# Substitutions in an antibody against a DUF4351 domain

The binder covers a loop, rich in leucine and proline, and neighbouring helix faces on a DUF4351 domain-containing protein from the Telluria group. All structures and outcomes here are model predictions, not experimental results.

Target: MEKGLEKGLQQGRKEGAAALLERQLSRRFGPLLPTVRTRLAEASAEQVAAWSDALPESQSLQQVFG

Starting antibody Fv: VH: QVQLQESGPGLVKPSETLSLTCTVSGGSVSSEFYLWGWIRQPPGKGLEWIGSIEAGGYTYYNPSLKSRVTISVDTSKNQFSLKMNSMTAADTAVYYCARFNAYQLRGSSSPSEEDQTYWGQGTLVTVSS VL: QSALTQPPSVSGAPGQRVAISCTGSSANIGGGYGVHWYQQLPRTAPKLLIYGSSNRPSGVPDRFSGSQSGTSASLVITGLQPEDEADYFCQSFDYKKMQVVFGTGTKVTVL

Structure prediction before any mutation:
């Protein structure tokens, strides 16, 4: 069913964006605690995008997630 | 401003369990950027980290104490707690609770109150019959 | 490694400069987390003096300064005052093991 495939592709894109953001945060701020990793894994696509947009101008994890 | 206060008994009998609670005000134990820790200091000696807990309930322990220590968090009361089994006279110490920022990078972060550590006043625990 | 190495004691006359070293390893100080320094007066809780290797909290005099290089850190007290007589502890973090690591402590004596 094409609807199930498209939903799977959208979920995969969100998971890929979250995984990339996790790597970027880890390289910049050090190893992430499990609570933060869970927050990234459970976030919506909109939330991941917002945090990704905030990262270049942020100087701390608190500012990214602000 | 964040404040921490220890509470619990000041006297524990040998072989029994110490139970201490740290009450947090001016901040939240649910914040995911901090480690909430217990530290002790035997009279006249240095500081020993016992363990820490983060908001999701994950714990980290000093390997030398791990077998008899449990740290927990109660978000509804904004508290975290220490239990230490099998107490002996060697465990007589001042016990502190503290908040540590888990993400403080050397010289690269913008300084802020969020980067500072905060300590309770400490509570003396004596292990004696 | 469960402790950072500090000299057991240092001393100076009022107005002089003293320095306290804090020696760790690549697992802690060398791993990128900042070094904190605490002053502990007798029978009191440790007071944060320096955080993130070189930052002073509000209310800490500018005669206290901190620095870090490689796997070591240093606390410098200039213009030494009688009230600076206390124990001083450094603190770092082993981010691989998620462990807080304290220094062995240094007693500062004002002559």
């Amino acid at each position: 069913m094409e609807k199930g495939l498209e939903k799977g592709l959208q979920q995969g894109r969100k998971e890929g964006a979250a995984a990339l953001l996790e790597r970027q945060l880890s390289r910049r701020f050090g190893p992430l605690l499990p609570t933060v990793r869970t927050r990234l894994a459970e976030a919506s696509a909109e939330q991941v995008a917002a945090w990704s947009d905030a990262l270049p101008e942020s100087q701390s994890l608190q500012q990214v997630f602000g | 401003q964040v404040q921490l206060q220890e509470s619990g008994p000041g006297l524990v009998k040998p072989s029994e369990t110490l139970s201490l609670t740290c009450t947090v005000s001016g901040g939240s134990v649910s914040s995911e950027f901090y480690l909430w820790g217990w530290i002790r200091q035997p009279p006249g000696k240095g500081l020993e980290w016992i363990g820490s807990i983060e908001a999701g309930g994950y714990t980290y322990y000093n390997p030398s104490l791990k077998s008899r220590v449990t740290i927990s968090v109660d978000t509804s009361k904004n508290q975290f707690s220490l239990k230490m089994n099998s107490m002996t006279a060697a465990d007589t110490a001042v016990y502190y609770c503290a908040r540590f920022n888990a993400y403080q990078l050397r010289g690269s972060s913008s300084p802020s109150e969020e980067d500072q550590t905060y300590w309770g006043q400490g509570t003396l625990v004596t292990v004696s019959s | 490694q469960s402790a950072l190495t500090q000299p057991p004691s240092v001393s100076g006359a009022p107005g002089q400069r003293v320095a306290i070293s804090c020696t760790g390893s690549s697992a802690n100080i060398g791993g990128g987390y900042g070094v904190h320094w605490y002053q502990q007066l007798p029978r009191t809780a440790p007071k944060l003096l320096i955080y993130g290797s070189s930052n002073r909290p509000s209310g800490v005099p500018d005669r206290f300064s901190g620095s870090q290089s490689g796997t070591s850190a240093s606390l410098v007290i200039t213009g030494l005052q009688p009230e600076d007589e206390a124990d001083y502890f450094c603190q770092s973090f082993d981010y691989k093991k998620m462990q807080v690591v304290f220094g062995t402590g240094t007693k500062v004596t004002v002559l």

Numbering runs sequentially along each chain.

## Round 1: heavy-chain Phe33Asp

Heavy-chain Phe33 rests against target Leu61, Gln62 and Phe65. Say we engineer Phe33Asp into the binder. Gain, loss, or no real change in binding?

Prediction: A large loss. No reliable pose emerges, probably because a small, charged side chain suits this oily patch poorly.

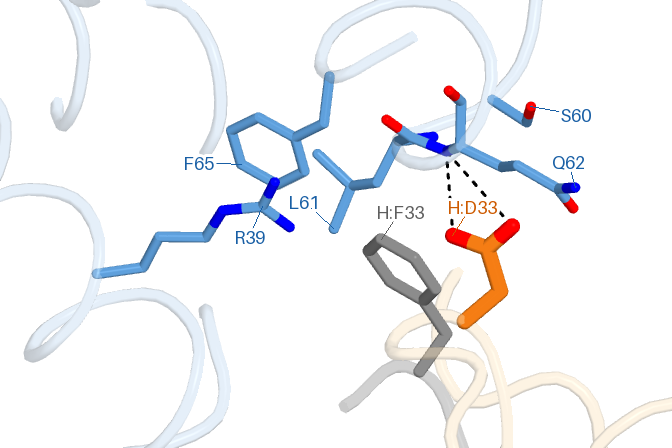
Heavy-chain Phe33Asp near target Leu61, Gln62 and Phe65, with the old side chain gray, the new orange and the target blue. These views use one predicted model apiece and draw its polar contacts as dashes; the discussion ignores those that don't recur across predictions.

## Round 2: heavy-chain Glu32Leu

Heavy-chain Glu32 touches target Thr35 and Val36 and forms a salt bridge with Arg39. Can Glu32Leu out-bind the running best?

Prediction: No, it roughly ties and is not kept. Leucine still meets target Thr35 and Arg39, suggesting that the salt bridge is dispensable.

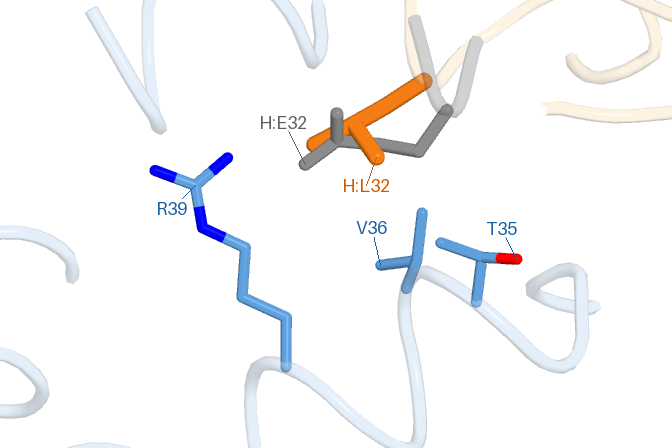
Heavy-chain Glu32Leu beside target Thr35, Val36 and Arg39.

## Round 3: heavy-chain Phe33Lys and Leu35Met

Heavy-chain Phe33 covers target Leu61, Gln62 and Phe65, while heavy-chain Leu35 touches target Leu33. What happens to binding with Phe33Lys and Leu35Met?

Prediction: It likely falls sharply. The docking becomes uncertain. Charge on the oily patch is again suspect, though methionine may contribute.

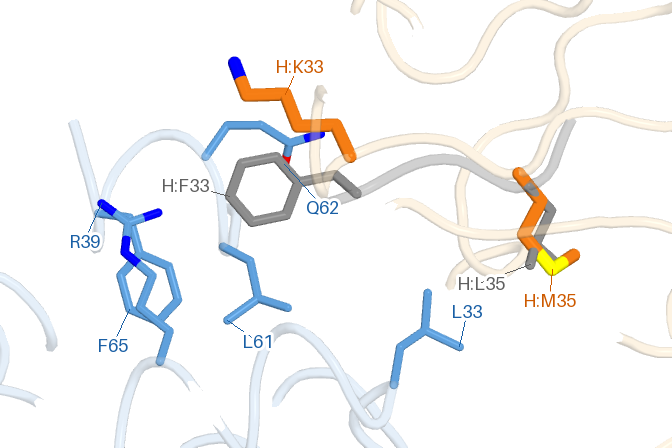
Heavy-chain Phe33Lys and Leu35Met, overlaid on the earlier pose, near target Leu33, Leu61 and Phe65.

## Round 4: heavy-chain Tyr103Leu

Heavy-chain Tyr103 contacts target Leu32, Leu33 and Leu61 and hydrogen-bonds to Leu33's backbone. Does Tyr103Leu bring gain, loss, or no real change?

Prediction: Loss. The binder cannot be placed confidently. Leucine lacks tyrosine's ring and hydroxyl, so hydrophobicity alone seems insufficient.

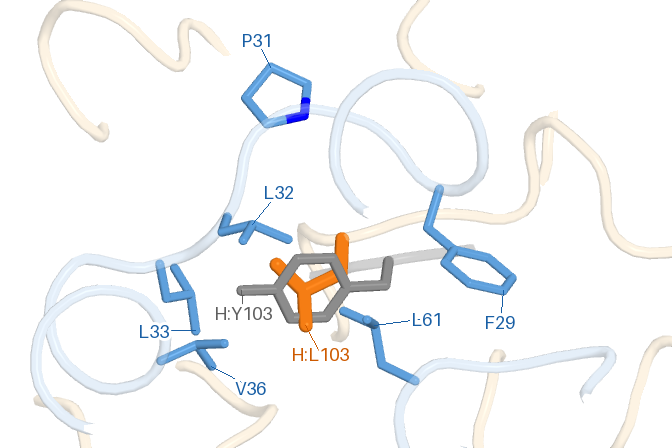
Heavy-chain Tyr103Leu among target Leu32, Leu33 and Leu61.

## Round 5: heavy-chain Leu105Lys and Glu114Val

Heavy-chain Leu105 leans on target Phe29, and heavy-chain Glu114 on target Gln62. Can Leu105Lys with Glu114Val out-bind the running best?

Prediction: No, it about ties, and neither is kept. Both contacts persist, and lysine hydrogen-bonds to target Arg27's backbone. Its long carbon stem may stand in for leucine.

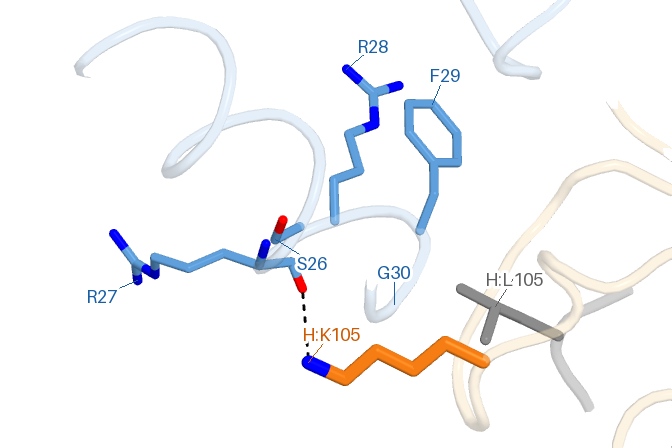
Heavy-chain Leu105Lys near target Arg27 and Phe29.

## Round 6: heavy-chain Phe100Leu

Heavy-chain Phe100, in CDR-H3, has no lasting target contact. What happens to binding with Phe100Leu?

Prediction: It likely goes up, giving a new running best. Leucine also stays off the target, but heavy-chain Phe33 gains target Val36, heavy-chain Leu105 gains target Gln59, and heavy-chain Gln104 forms a backbone hydrogen bond with target Phe29. The smaller side chain may let the loops resettle.

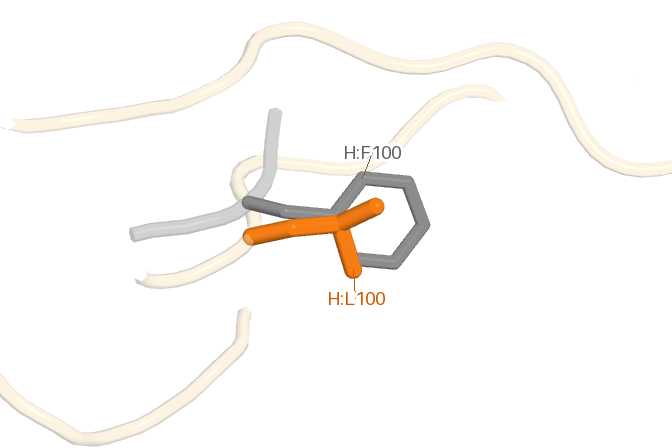
Heavy-chain Phe100Leu, with no target residue close enough to draw.

## Round 7: heavy-chain Phe33Ser and Glu54Ile

Heavy-chain Phe33 spans target Val36, Leu61, Gln62 and Phe65. Heavy-chain Glu54 touches target Leu33 and hydrogen-bonds to Thr35. Say we introduce Phe33Ser and Glu54Ile. Gain, loss, or no real change?

Prediction: A large loss. No convincing pose remains. Serine gives up the ring and isoleucine the hydrogen bonding; either could be responsible.

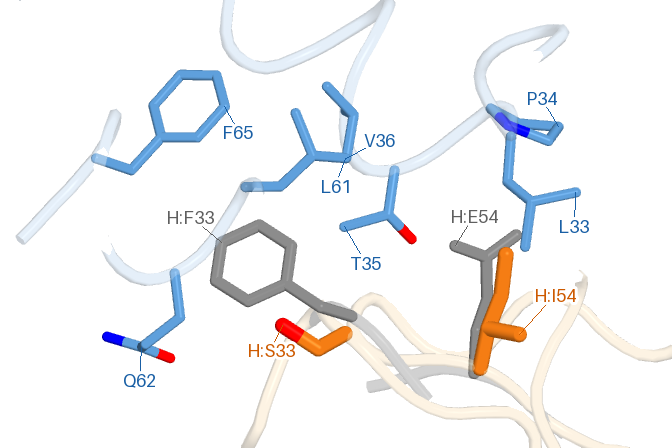
Heavy-chain Phe33Ser and Glu54Ile, overlaid on the earlier pose, near target Thr35, Leu61 and Phe65.

## Round 8: heavy-chain Tyr60Phe and light-chain Tyr95Asp

Heavy-chain Tyr60 grazes target Leu33 and Pro34, while light-chain Tyr95 lies against target Pro31. Can Tyr60Phe with Tyr95Asp out-bind the running best?

Prediction: Yes, it can, and both carry forward. Phenylalanine settles onto target Leu33 and Pro34, and aspartate retains Pro31. Shedding the hydroxyl may suit that nonpolar surface, but neither substitution is tested alone.

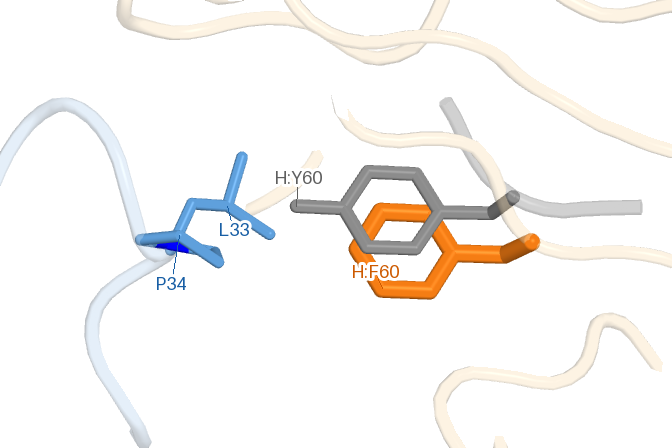
Heavy-chain Tyr60Phe beside target Leu33 and Pro34.

## Round 9: heavy-chain Glu54Arg and Phe60Leu

Heavy-chain Glu54 hydrogen-bonds to target Thr35, and heavy-chain Phe60 covers target Leu33 and Pro34. What happens to binding with Glu54Arg and Phe60Leu?

Prediction: It likely drops steeply. The pose is unresolved. Losing glutamate's hydrogen-bond acceptor, the flat ring, or both could explain it.

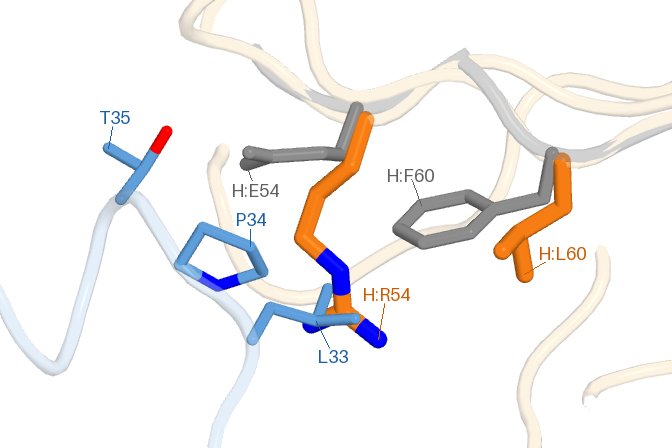
Heavy-chain Glu54Arg and Phe60Leu, overlaid on the earlier pose, near target Leu33, Pro34 and Thr35.

## Round 10: heavy-chain Ser31Val and light-chain Gly31Val

Neither heavy-chain Ser31 nor light-chain Gly31 consistently reaches the target. Say we make both valine. Gain, loss, or no real change?

Prediction: A large gain, and both join the running best. The heavy-chain valine meets target Gln62, and the light-chain valine target Pro31. The pose shifts: heavy-chain Glu32's backbone hydrogen-bonds to target Gln62 and light-chain Tyr33 reaches target Pro31, while heavy-chain Gly56 and Tyr58 release target Thr35 and Pro34. Added nonpolar bulk plausibly fills gaps, though the credit cannot be divided.

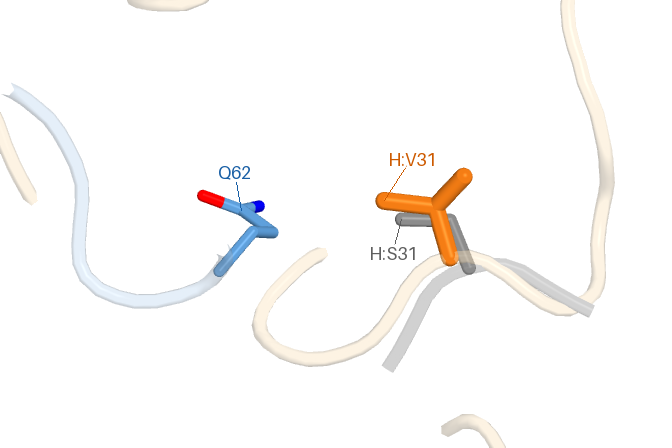
Heavy-chain Ser31Val near target Gln62, with the old binder overlaid on the new pose.

## Round 11: heavy-chain Ala102Pro and Leu105Ser

Heavy-chain Ala102 touches target Leu33, and heavy-chain Leu105 contacts target Arg28, Phe29 and Gln59. Can Ala102Pro with Leu105Ser out-bind the running best?

Prediction: No, it falls far short. Proline retains target Leu33, but serine only brushes Gln59, and the binder shifts, pulling heavy-chain Val31 and Glu32 off target Gln62. Serine may be too short, or proline too restrictive.

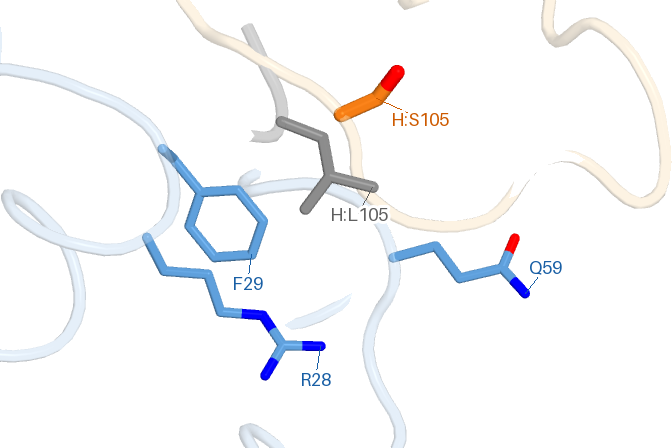
Heavy-chain Leu105Ser near target Arg28, Phe29 and Gln59.

## Round 12: heavy-chain Arg106Phe

Heavy-chain Arg106 lies against target Arg28, their backbones hydrogen-bonded. What happens to binding with Arg106Phe?

Prediction: It likely goes down sharply. Phenylalanine touches target Arg28 and Gln59, but the backbone bond moves to Gln59, and heavy-chain Val31 and Glu32 lose target Gln62. The rigid ring seems to favor a poorer docking position.

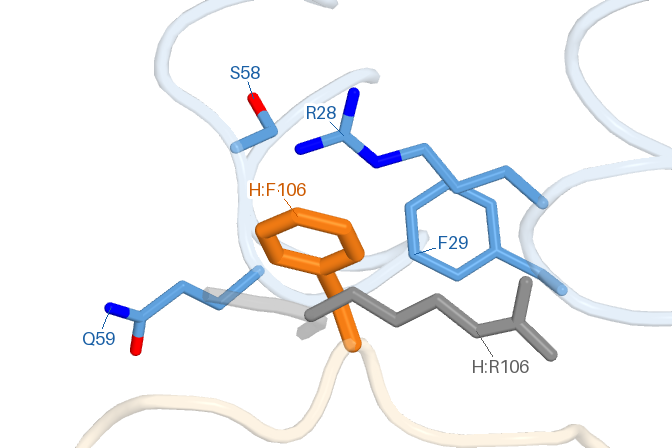
Heavy-chain Arg106Phe near target Arg28 and Gln59, with the old binder overlaid on the new pose.

## Round 13: heavy-chain Tyr103Met and light-chain Tyr33Trp

Heavy-chain Tyr103 grips target Leu32, Leu33 and Leu61. Light-chain Tyr33 touches target Pro31 and Leu33 and hydrogen-bonds to Arg37 and Leu32's backbone. Do Tyr103Met and Tyr33Trp bring gain, loss, or no real change?

Prediction: A large loss. No dependable pose is found. Both hydroxyls disappear, probably costing hydrogen bonds, and tryptophan may crowd the loop.

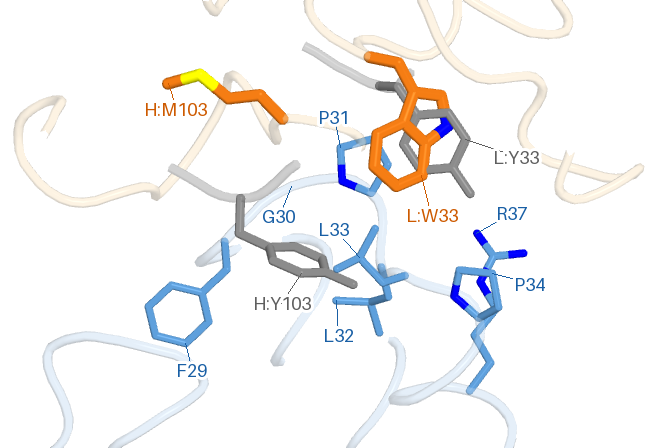
Heavy-chain Tyr103Met and light-chain Tyr33Trp around target Pro31, Leu32, Leu33 and Arg37.

## Round 14: heavy-chain Gln104Gly and Leu105Gln

Heavy-chain Gln104 shares a backbone hydrogen bond with target Phe29, and heavy-chain Leu105 contacts target Arg28, Phe29 and Gln59. Can Gln104Gly with Leu105Gln out-bind the running best?

Prediction: No, it falls far short. Glycine preserves the bond, and the new glutamine loses target Arg28 but hydrogen-bonds to Gln59's backbone. The contacts do not fully explain the drop; glycine may loosen the loop.

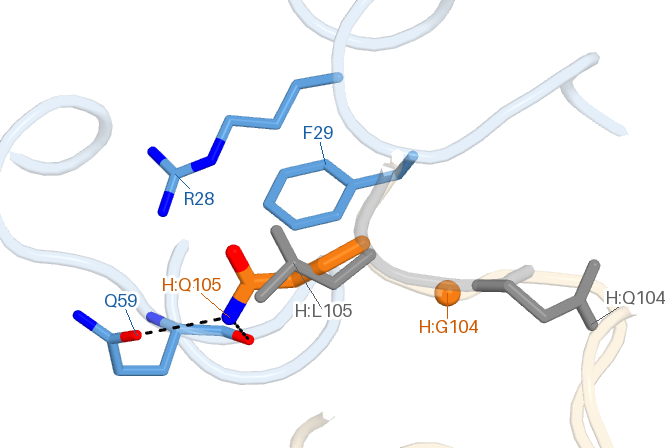
Heavy-chain Gln104Gly and Leu105Gln near target Arg28, Phe29 and Gln59.

## Round 15: heavy-chain Phe33Leu

Heavy-chain Phe33 still spans target Val36, Leu61, Gln62 and Phe65. What happens to binding with Phe33Leu?

Prediction: It likely falls steeply. Leucine keeps target Leu61 and Gln62 but misses Val36 and Phe65. This patch apparently needs the ring's breadth as well as its hydrophobicity.

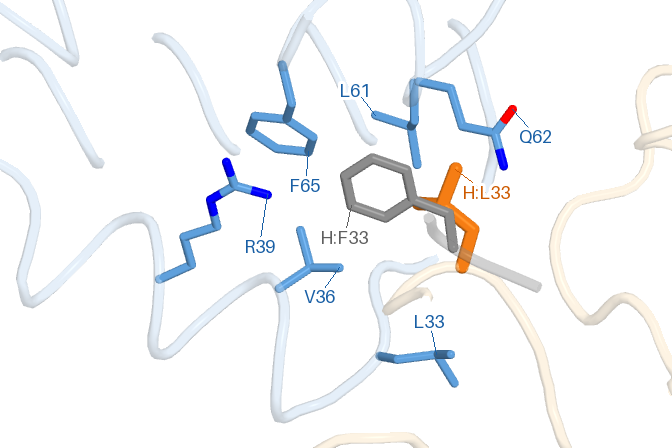
Heavy-chain Phe33Leu near target Val36, Leu61, Gln62 and Phe65.

## What this target wants

The best design, from round 10, is predicted to bind far better than the start. It carries heavy-chain Ser31Val, Tyr60Phe and Phe100Leu with light-chain Gly31Val and Tyr95Asp.

Final sequence: VH: QVQLQESGPGLVKPSETLSLTCTVSGGSVSVEFYLWGWIRQPPGKGLEWIGSIEAGGYTFYNPSLKSRVTISVDTSKNQFSLKMNSMTAADTAVYYCARLNAYQLRGSSSPSEEDQTYWGQGTLVTVSS VL: QSALTQPPSVSGAPGQRVAISCTGSSANIGVGYGVHWYQQLPRTAPKLLIYGSSNRPSGVPDRFSGSQSGTSASLVITGLQPEDEADYFCQSFDDKKMQVVFGTGTKVTVL

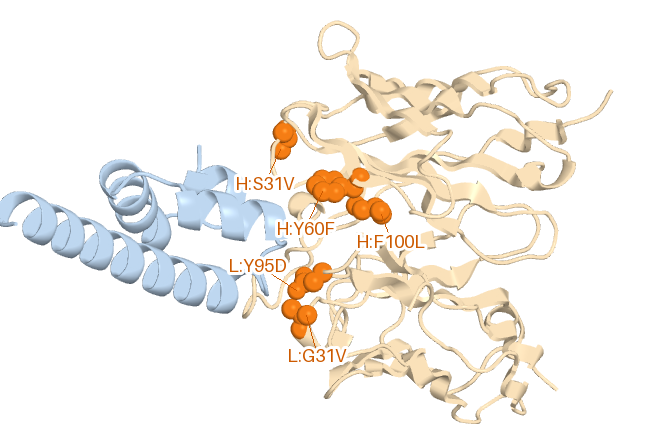
The final complex, target pale blue and binder pale orange, with substituted side chains as orange spheres.

The predictions favor aromatic anchors: heavy-chain Phe33 over target Val36, Leu61 and Phe65, and heavy-chain Tyr103 against target Leu32 and Leu33. They also favor leucine at heavy-chain 100 and flexible arginine at heavy-chain 106.

From paired substitutions, they more tentatively favor valine at both positions 31, phenylalanine at heavy-chain 60 and a substantial carbon chain at heavy-chain 105. On the light chain, they support Tyr33 and Asp95, which in the final model meet target Arg37 through a hydrogen bond and a salt bridge, respectively.

They argue against shrinking or charging the anchors, or putting a rigid ring at heavy-chain 106. Every variant replacing heavy-chain Glu54, or bringing proline or glycine into CDR-H3, is also predicted to bind far worse, though each carries another substitution.